User: Which surface of this Actinomycetes nucleotide-binding domain containing protein does my minibinder cover?

Target: LGEGDHVGVVAGPGRTLLVCGSHTAAAGRQLTYACAGRGAPVVVGTDDALADPDATAARLVRDLAGDLSAGGWAALASERERRAEHDTLAHGESVMRAVVGAVAALREQVDVVVTKGGITGAQVARDGLGAVSARVRGQVLPGVSVWDLMTPGGRAVVQVVVPGNVGDDDALDAALAAVGV

Starting binder: MERAVVVSSLDEAVRAIREGIVVVFVIRDRPGEPPTPKAVLVDDRDDDGRLLSDDELKAKIERAIAQ

Computed backbone of the complex, before any changes:
């Protein structure tokens, strides 16, 4: 990164939600590393999401809201083990619908959202947080952008966007540390 | 964001959005402040999932920028 592209530590109190939508082995290693000191994520069941993504979102919300209330931090991840029967467009769409539905239900309870996965980042911002645009503040780490956005309810949210293919195994941990988690 | 592109026209923005690329305009949206990058997060469909025409999408992009 060039001089001046770096944004310092993202200041602020924050109920923080991590959303990891990527299924790659690299993202899995980053998630495992990041969660080792922070507790296991809430996992979206792929078959559950296909059967009823809205009911799945509601169950996710209960678990995530509990974690946010207890410690100001929660993590949501897609299922880590990929089965061949789960590798369809319908499964992917259903999982993402459950994920963004859970984010939408929680968006008035969070201050910071960290997203892992490039498609996940834009979909969470648009379909979960309800934003139509975001001010790009800069990068907190090489390739890790910080967006300032507003929910439809007028709540300011900071989104830290961690692309799916950026960084070593500790990159997601570093992004979470930068927002105080 | 894995794919983002800075654009200077609505035509460029439409092409990028149809390809699923996040578009960034550098705009002055606060008087007296320097222009800043603004990511546009709209897709090329309406609320019912119907594909927007180029003109409809340009209007949607303009509304997002203004917010």
């Amino acid at each position: 990164l060039g001089e001046g592209d770096h944004v310092g530590v993202v200041a602020g109190p924050g109920r923080t939600l991590l959303v990891c939508g990527s299924h790659t082995a690299a993202a899995g290693r980053q998630l495992t590393y990041a969660c080792a000191g922070r507790g296991a994520p809430v996992v979206v069941g792929t078959d559950d999401a296909l059967a009823d993504p809205d009911a799945t979102a509601a169950r996710l919300v209960r678990d995530l809201a509990g974690d946010l209330s207890a410690g100001g931090w929660a993590a949501l991840a897609s299922e880590r083990e990929r089965r061949a029967e789960h590798d369809t467009l319908a499964h992917g769409e259903s999982v993402m619908r459950a994920v963004v539905g859970a984010v939408a239900a929680l968006r008035e309870q969070v201050d910071v959202v960290v997203t892992k996965g490039g498609i996940t980042g834009a979909q969470v911002a648009r379909d979960g947080l309800g934003a139509v645009s975001a001010r790009v503040r800069g990068q907190v780490l090489p390739g890790v952008s910080v967006w300032d956005l507003m929910t439809p309810g007028g709540r300011a949210v900071v989104q830290v966007v961690v692309p799916g293919n950026v960084g070593d195994d500790d990159a997601l941990d570093a992004a979470l540390a930068a927002v105080g988690v | 964001m894995e794919r983002a592109v800075v654009v200077s026209s609505l035509d460029e923005a439409v092409r990028a959005i149809r390809e699923g690329i996040v578009v960034v305009f550098v705009i002055r949206d606060r008087p007296g402040e320097p222009p800043t990058p603004k990511a546009v997060l709209v897709d090329d469909r309406d609320d019912d999932g119907r594909l927007l025409s180029d003109d409809e999408l340009k209007a949607k992009i303009e509304r997002a920028i203004a917010q």

Advisor: It covers an exposed strand edge and the neighboring helix. Binder P37, A39 and L41 form backbone hydrogen bonds with target V136, A134 and V132, respectively. All structures and outcomes here come from comparing predicted interfaces, not from measurement.

User: Call the best design so far the incumbent. Binder L41 lies against target A125, A131 to S133 and W147, and binder D43 against target R126. What does L41M/D43E do?

Advisor: It ranks worse than the start. The binder is no longer placed reliably, so contacts cannot show which replacement is responsible.

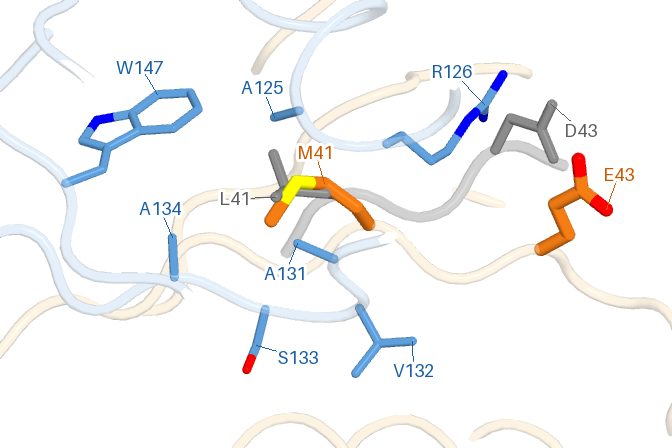
L41M/D43E near target A125, R126, V132 and W147, with old side chains gray, new ones orange and target residues blue. Here and below, any dashes link polar atoms that lie close in one sampled model; some don't hold up in repeat predictions, and the text doesn't count them.

User: And K38M/A39V, in the pairing strand? The lysine touches target S133, and the alanine bonds to target A134.

Advisor: This ranks better and becomes the incumbent. Binder M38 rests on target A134 and R135, while V39 keeps the backbone bond and reaches target W147. Extra nonpolar contact around the paired strands probably helps, though the trial doesn't separate the replacements.

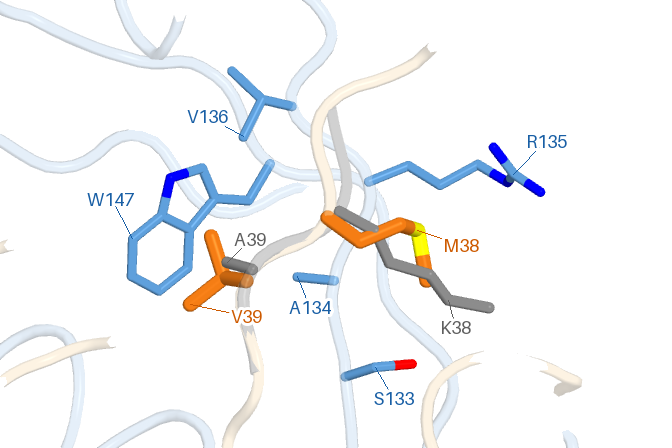
K38M/A39V beside target A134, R135 and W147.

User: What about L41F/Q67M? The loop leucine sits between the target's helix and strand, and the terminal glutamine grazes target V132.

Advisor: The pair scores about level with the incumbent, which stays. Binder F41 gains target A134 and W147 but loses A122. Binder M67 meets target V132 as binder V42 leaves it, so gains and losses may cancel.

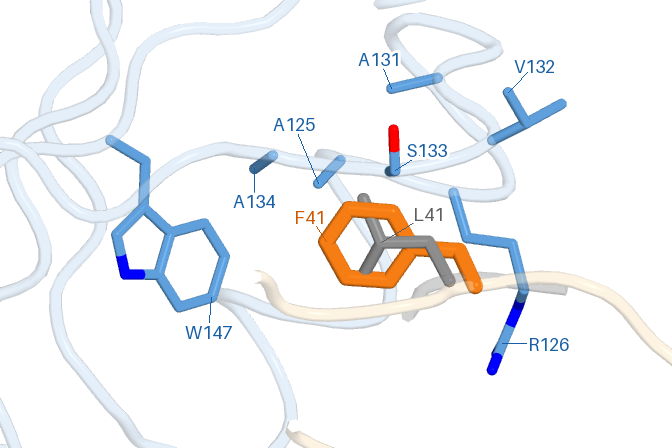
L41F among target A125, R126, V132 and W147.

User: How does P37F/L41Y fare? It changes that leucine and the strand proline resting on target V136.

Advisor: It ranks far worse, with no dependable binding arrangement. Two aromatic rings may crowd the ends of the pairing segment, but either could be responsible.

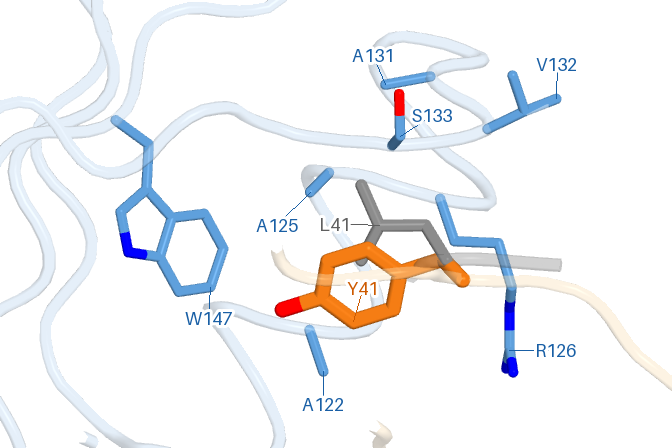
L41Y with target A122, A125, R126 and V132.

User: Binder V39 touches target W147, and loop residue D43 only brushes target R126. What happens with V39M/D43Y?

Advisor: The ranking is essentially unchanged, so neither is kept. Binder M39 retains valine's contacts, and Y43 hydrogen-bonds to target R126 and D127. Such bonds may gain little because they replace bonds to water.

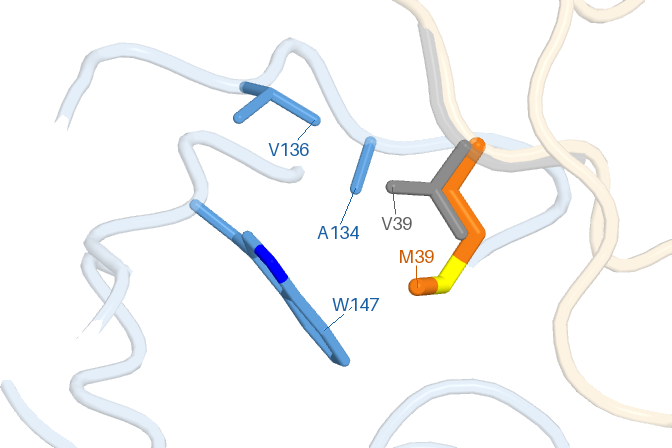
V39M near target A134, V136 and W147.

User: And D43E/A64R? Besides that aspartate, it changes a helix alanine that touches target V132 and makes a backbone hydrogen bond to target S133.

Advisor: That scores far below the incumbent, and the binder's placement becomes uncertain. Arginine may be too large for this close approach. However, D43E also appears in the first losing pair, so its share is unresolved.

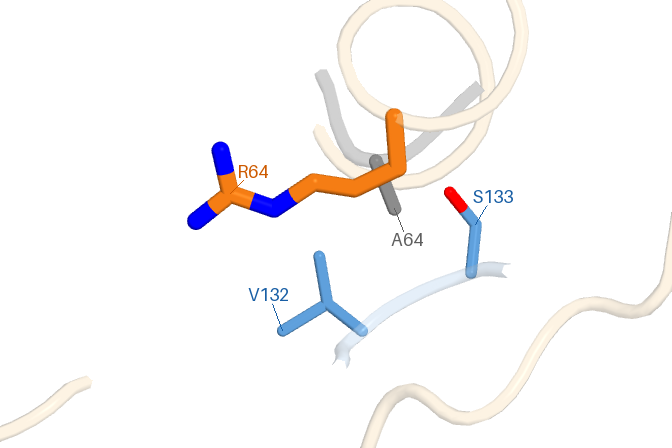
A64R opposite target V132 and S133.

User: F25M/L51I changes a strand residue and a loop residue, neither in steady contact with the target. How does it compare?

Advisor: It is a better predicted binder, and both replacements carry forward. Neither new residue contacts the target steadily. Elsewhere, binder T36 gains a hydrogen bond to target R135, but binder R30 brings a like charge near that arginine. The contacts don't clearly explain the gain.

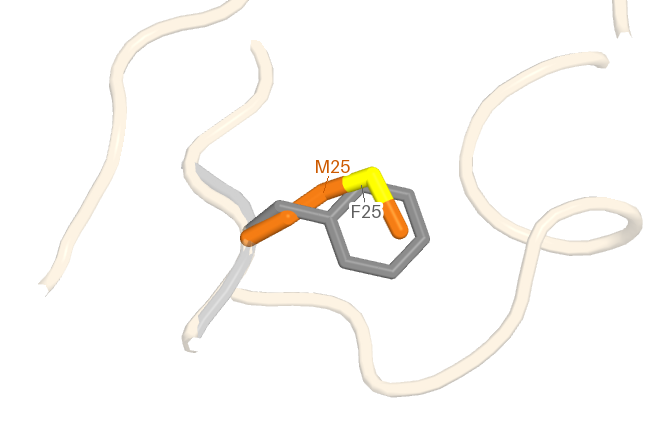
F25M, with no target residue close enough to draw.

User: What of V6T/V22L, both in strands? Binder V6 has no stable target contact, and V22 just reaches target A122.

Advisor: It scores above the incumbent and takes its place. Binder L22 now sits against target A122, while T6 stays off the interface. Leucine's longer reach is a plausible cause, although a contribution from threonine can't be excluded.

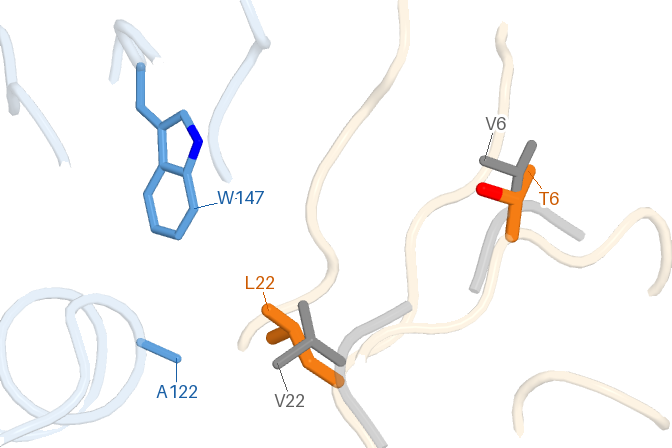
V6T/V22L with target A122 and W147.

User: Binder V39 lies on target W147, and binder A64 on target V132. What does V39Y/A64I give?

Advisor: A far poorer predicted binder. The tyrosine adds contact with target V136, but the binder shifts, losing the bond from position 64 to target S133 and several contacts with target R135. The added bulk probably pushes the surfaces out of alignment.

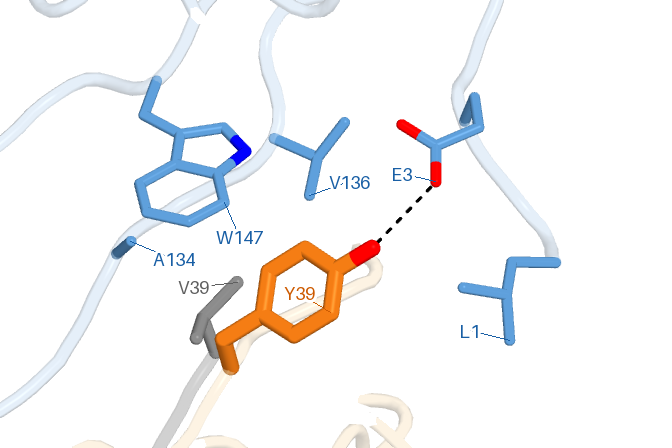
V39Y near target E3, A134, V136 and W147.

User: And V40Y/L41Y? The strand valine skims target V132, while the leucine spans target A122, A125, R126 and A131 to S133.

Advisor: This ranks far worse, and no trustworthy complex emerges. Both trials containing L41Y end this way, suggesting that its hydroxyl fits poorly where phenylalanine is tolerated, though neither tests it alone.

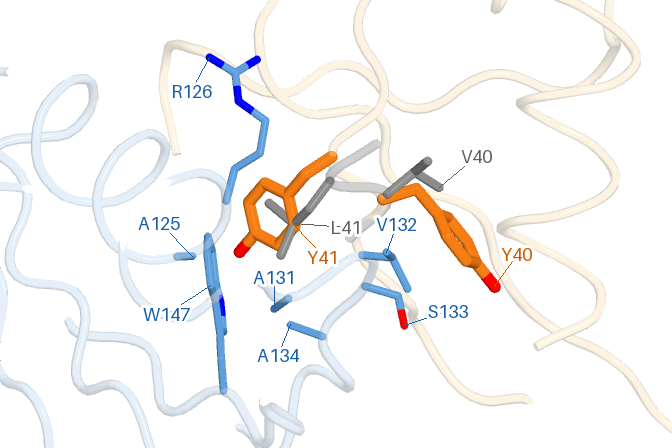
V40Y/L41Y beside target A125, R126, V132 and S133.

User: Binder M38 covers target A134 and R135, and binder Q67 now hydrogen-bonds to target S133. How does M38R/Q67Y do?

Advisor: It scores below the incumbent. Binder Y67 makes a backbone hydrogen bond to target R135, but R38 loses target A134 and puts a positive charge beside target R135. Repulsion is a likely cost, and binder L22 also leaves target A122.

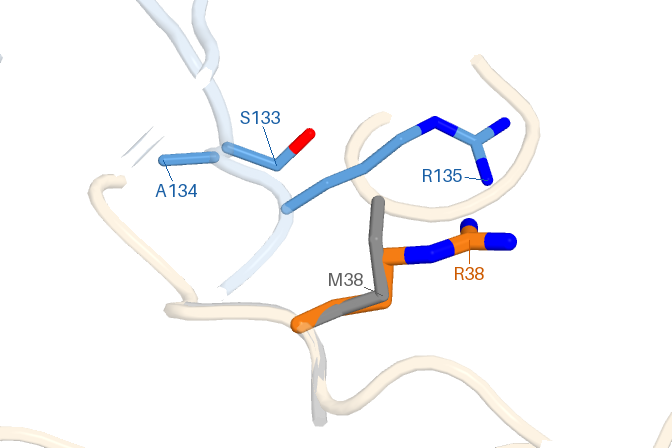
M38R alongside target S133, A134 and R135.

User: What about M1F/L41I? The methionine lightly touches target T120 and A122, and the leucine still bridges the target's helix and strand.

Advisor: The pair ranks worse. Binder F1 finds target I119, and I41 keeps most of leucine's contacts, but both I41 and L22 of the binder miss target A122. Isoleucine branches closer to the backbone and may fill this hollow less well.

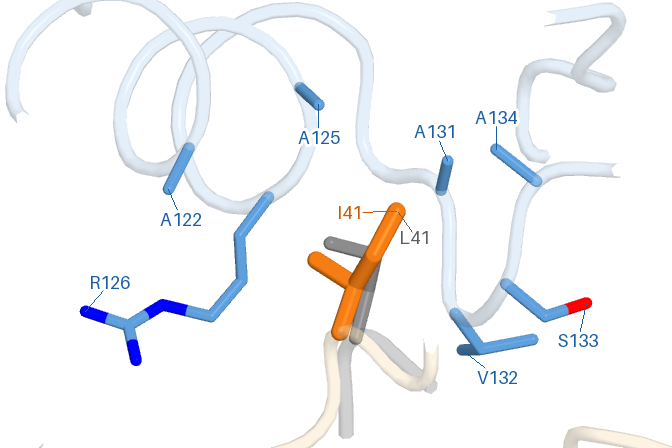
L41I among target A122, A125, R126 and V132.

User: Binder loop residue R30 lies against target R135, charge beside like charge, and binder V39 touches target W147. What comes of R30S/V39A?

Advisor: It makes a poorer predicted binder. The serine has no lasting target contact, although the alanine still touches target W147. Binder D29 loses its salt bridge to target R135, and binder L22 moves from target A122 to W147. Lost packing may outweigh any relief from repulsion.

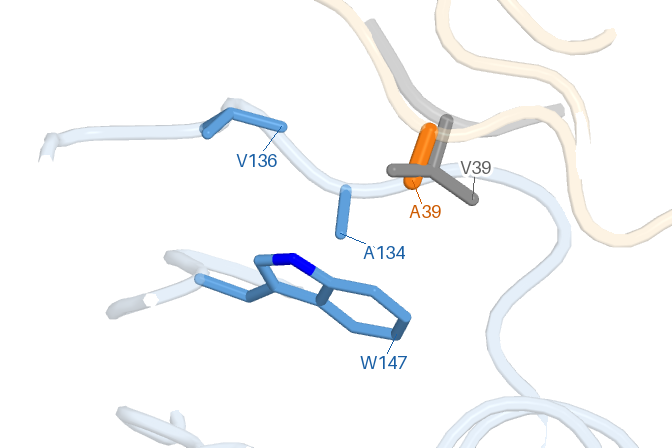
V39A near target A134, V136 and W147.

User: And L41A alone, at the leucine between the target's helix and strand?

Advisor: It scores far below the incumbent. Alanine keeps the backbone bond but rests only on target R126 and V132, and the binder shifts. This single replacement suggests that leucine's side chain anchors the interface in a way backbone pairing cannot.

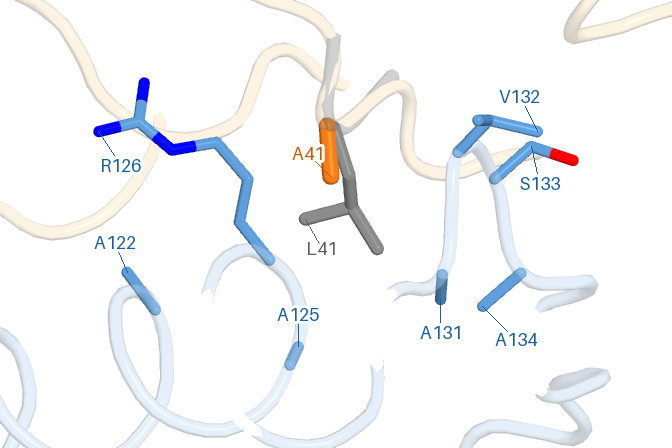
L41A with target A122, A125, R126 and V132.

User: Binder P37 touches target V136 and pairs with its backbone. What does P37Q do?

Advisor: It ranks better and is kept. Glutamine preserves both interactions, lies against target E3 and hydrogen-bonds to its backbone. Reaching that loop apparently outweighs the contacts that binder D29 and R30 lose with target R135.

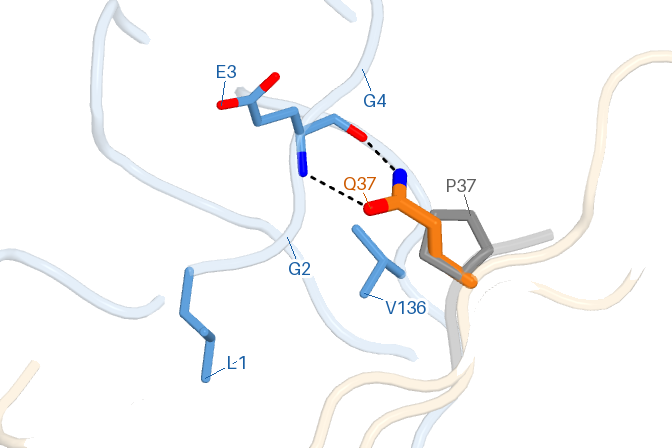
P37Q beside target L1 to G4 and V136.

User: Which design is best overall?

Advisor: The one carrying V6T/V22L/F25M/P37Q/K38M/A39V/L51I. It ranks far better than the start, and its interface is predicted with confidence.

Final binder: MERAVTVSSLDEAVRAIREGILVVMVIRDRPGEPPTQMVVLVDDRDDDGRILSDDELKAKIERAIAQ

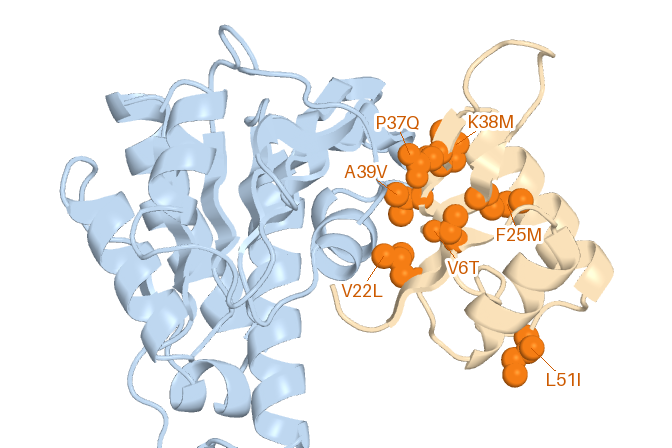
The final complex, with the target pale blue, the binder pale orange and side chains changed from the start as orange spheres.

User: So what does this target want from a binder?

Advisor: The predictions favor backbone pairing with target V132, A134 and V136, supported by moderately sized side chains. The clearest evidence is for leucine at binder position 41, between the target's helix and strand, and glutamine at 37, bonding to the backbone of target E3.

Paired replacements also support methionine at binder position 38 beside target R135, valine at 39 against target W147, and leucine at 22 against target A122. Binder position 64 seems best left small, close to target V132.

On the binder, the predictions disfavor alanine at 41. Less certainly, because these changes come in pairs, they also disfavor positive charge at 38, bulk at 64, phenylalanine at 37 and tyrosine at 39 to 41.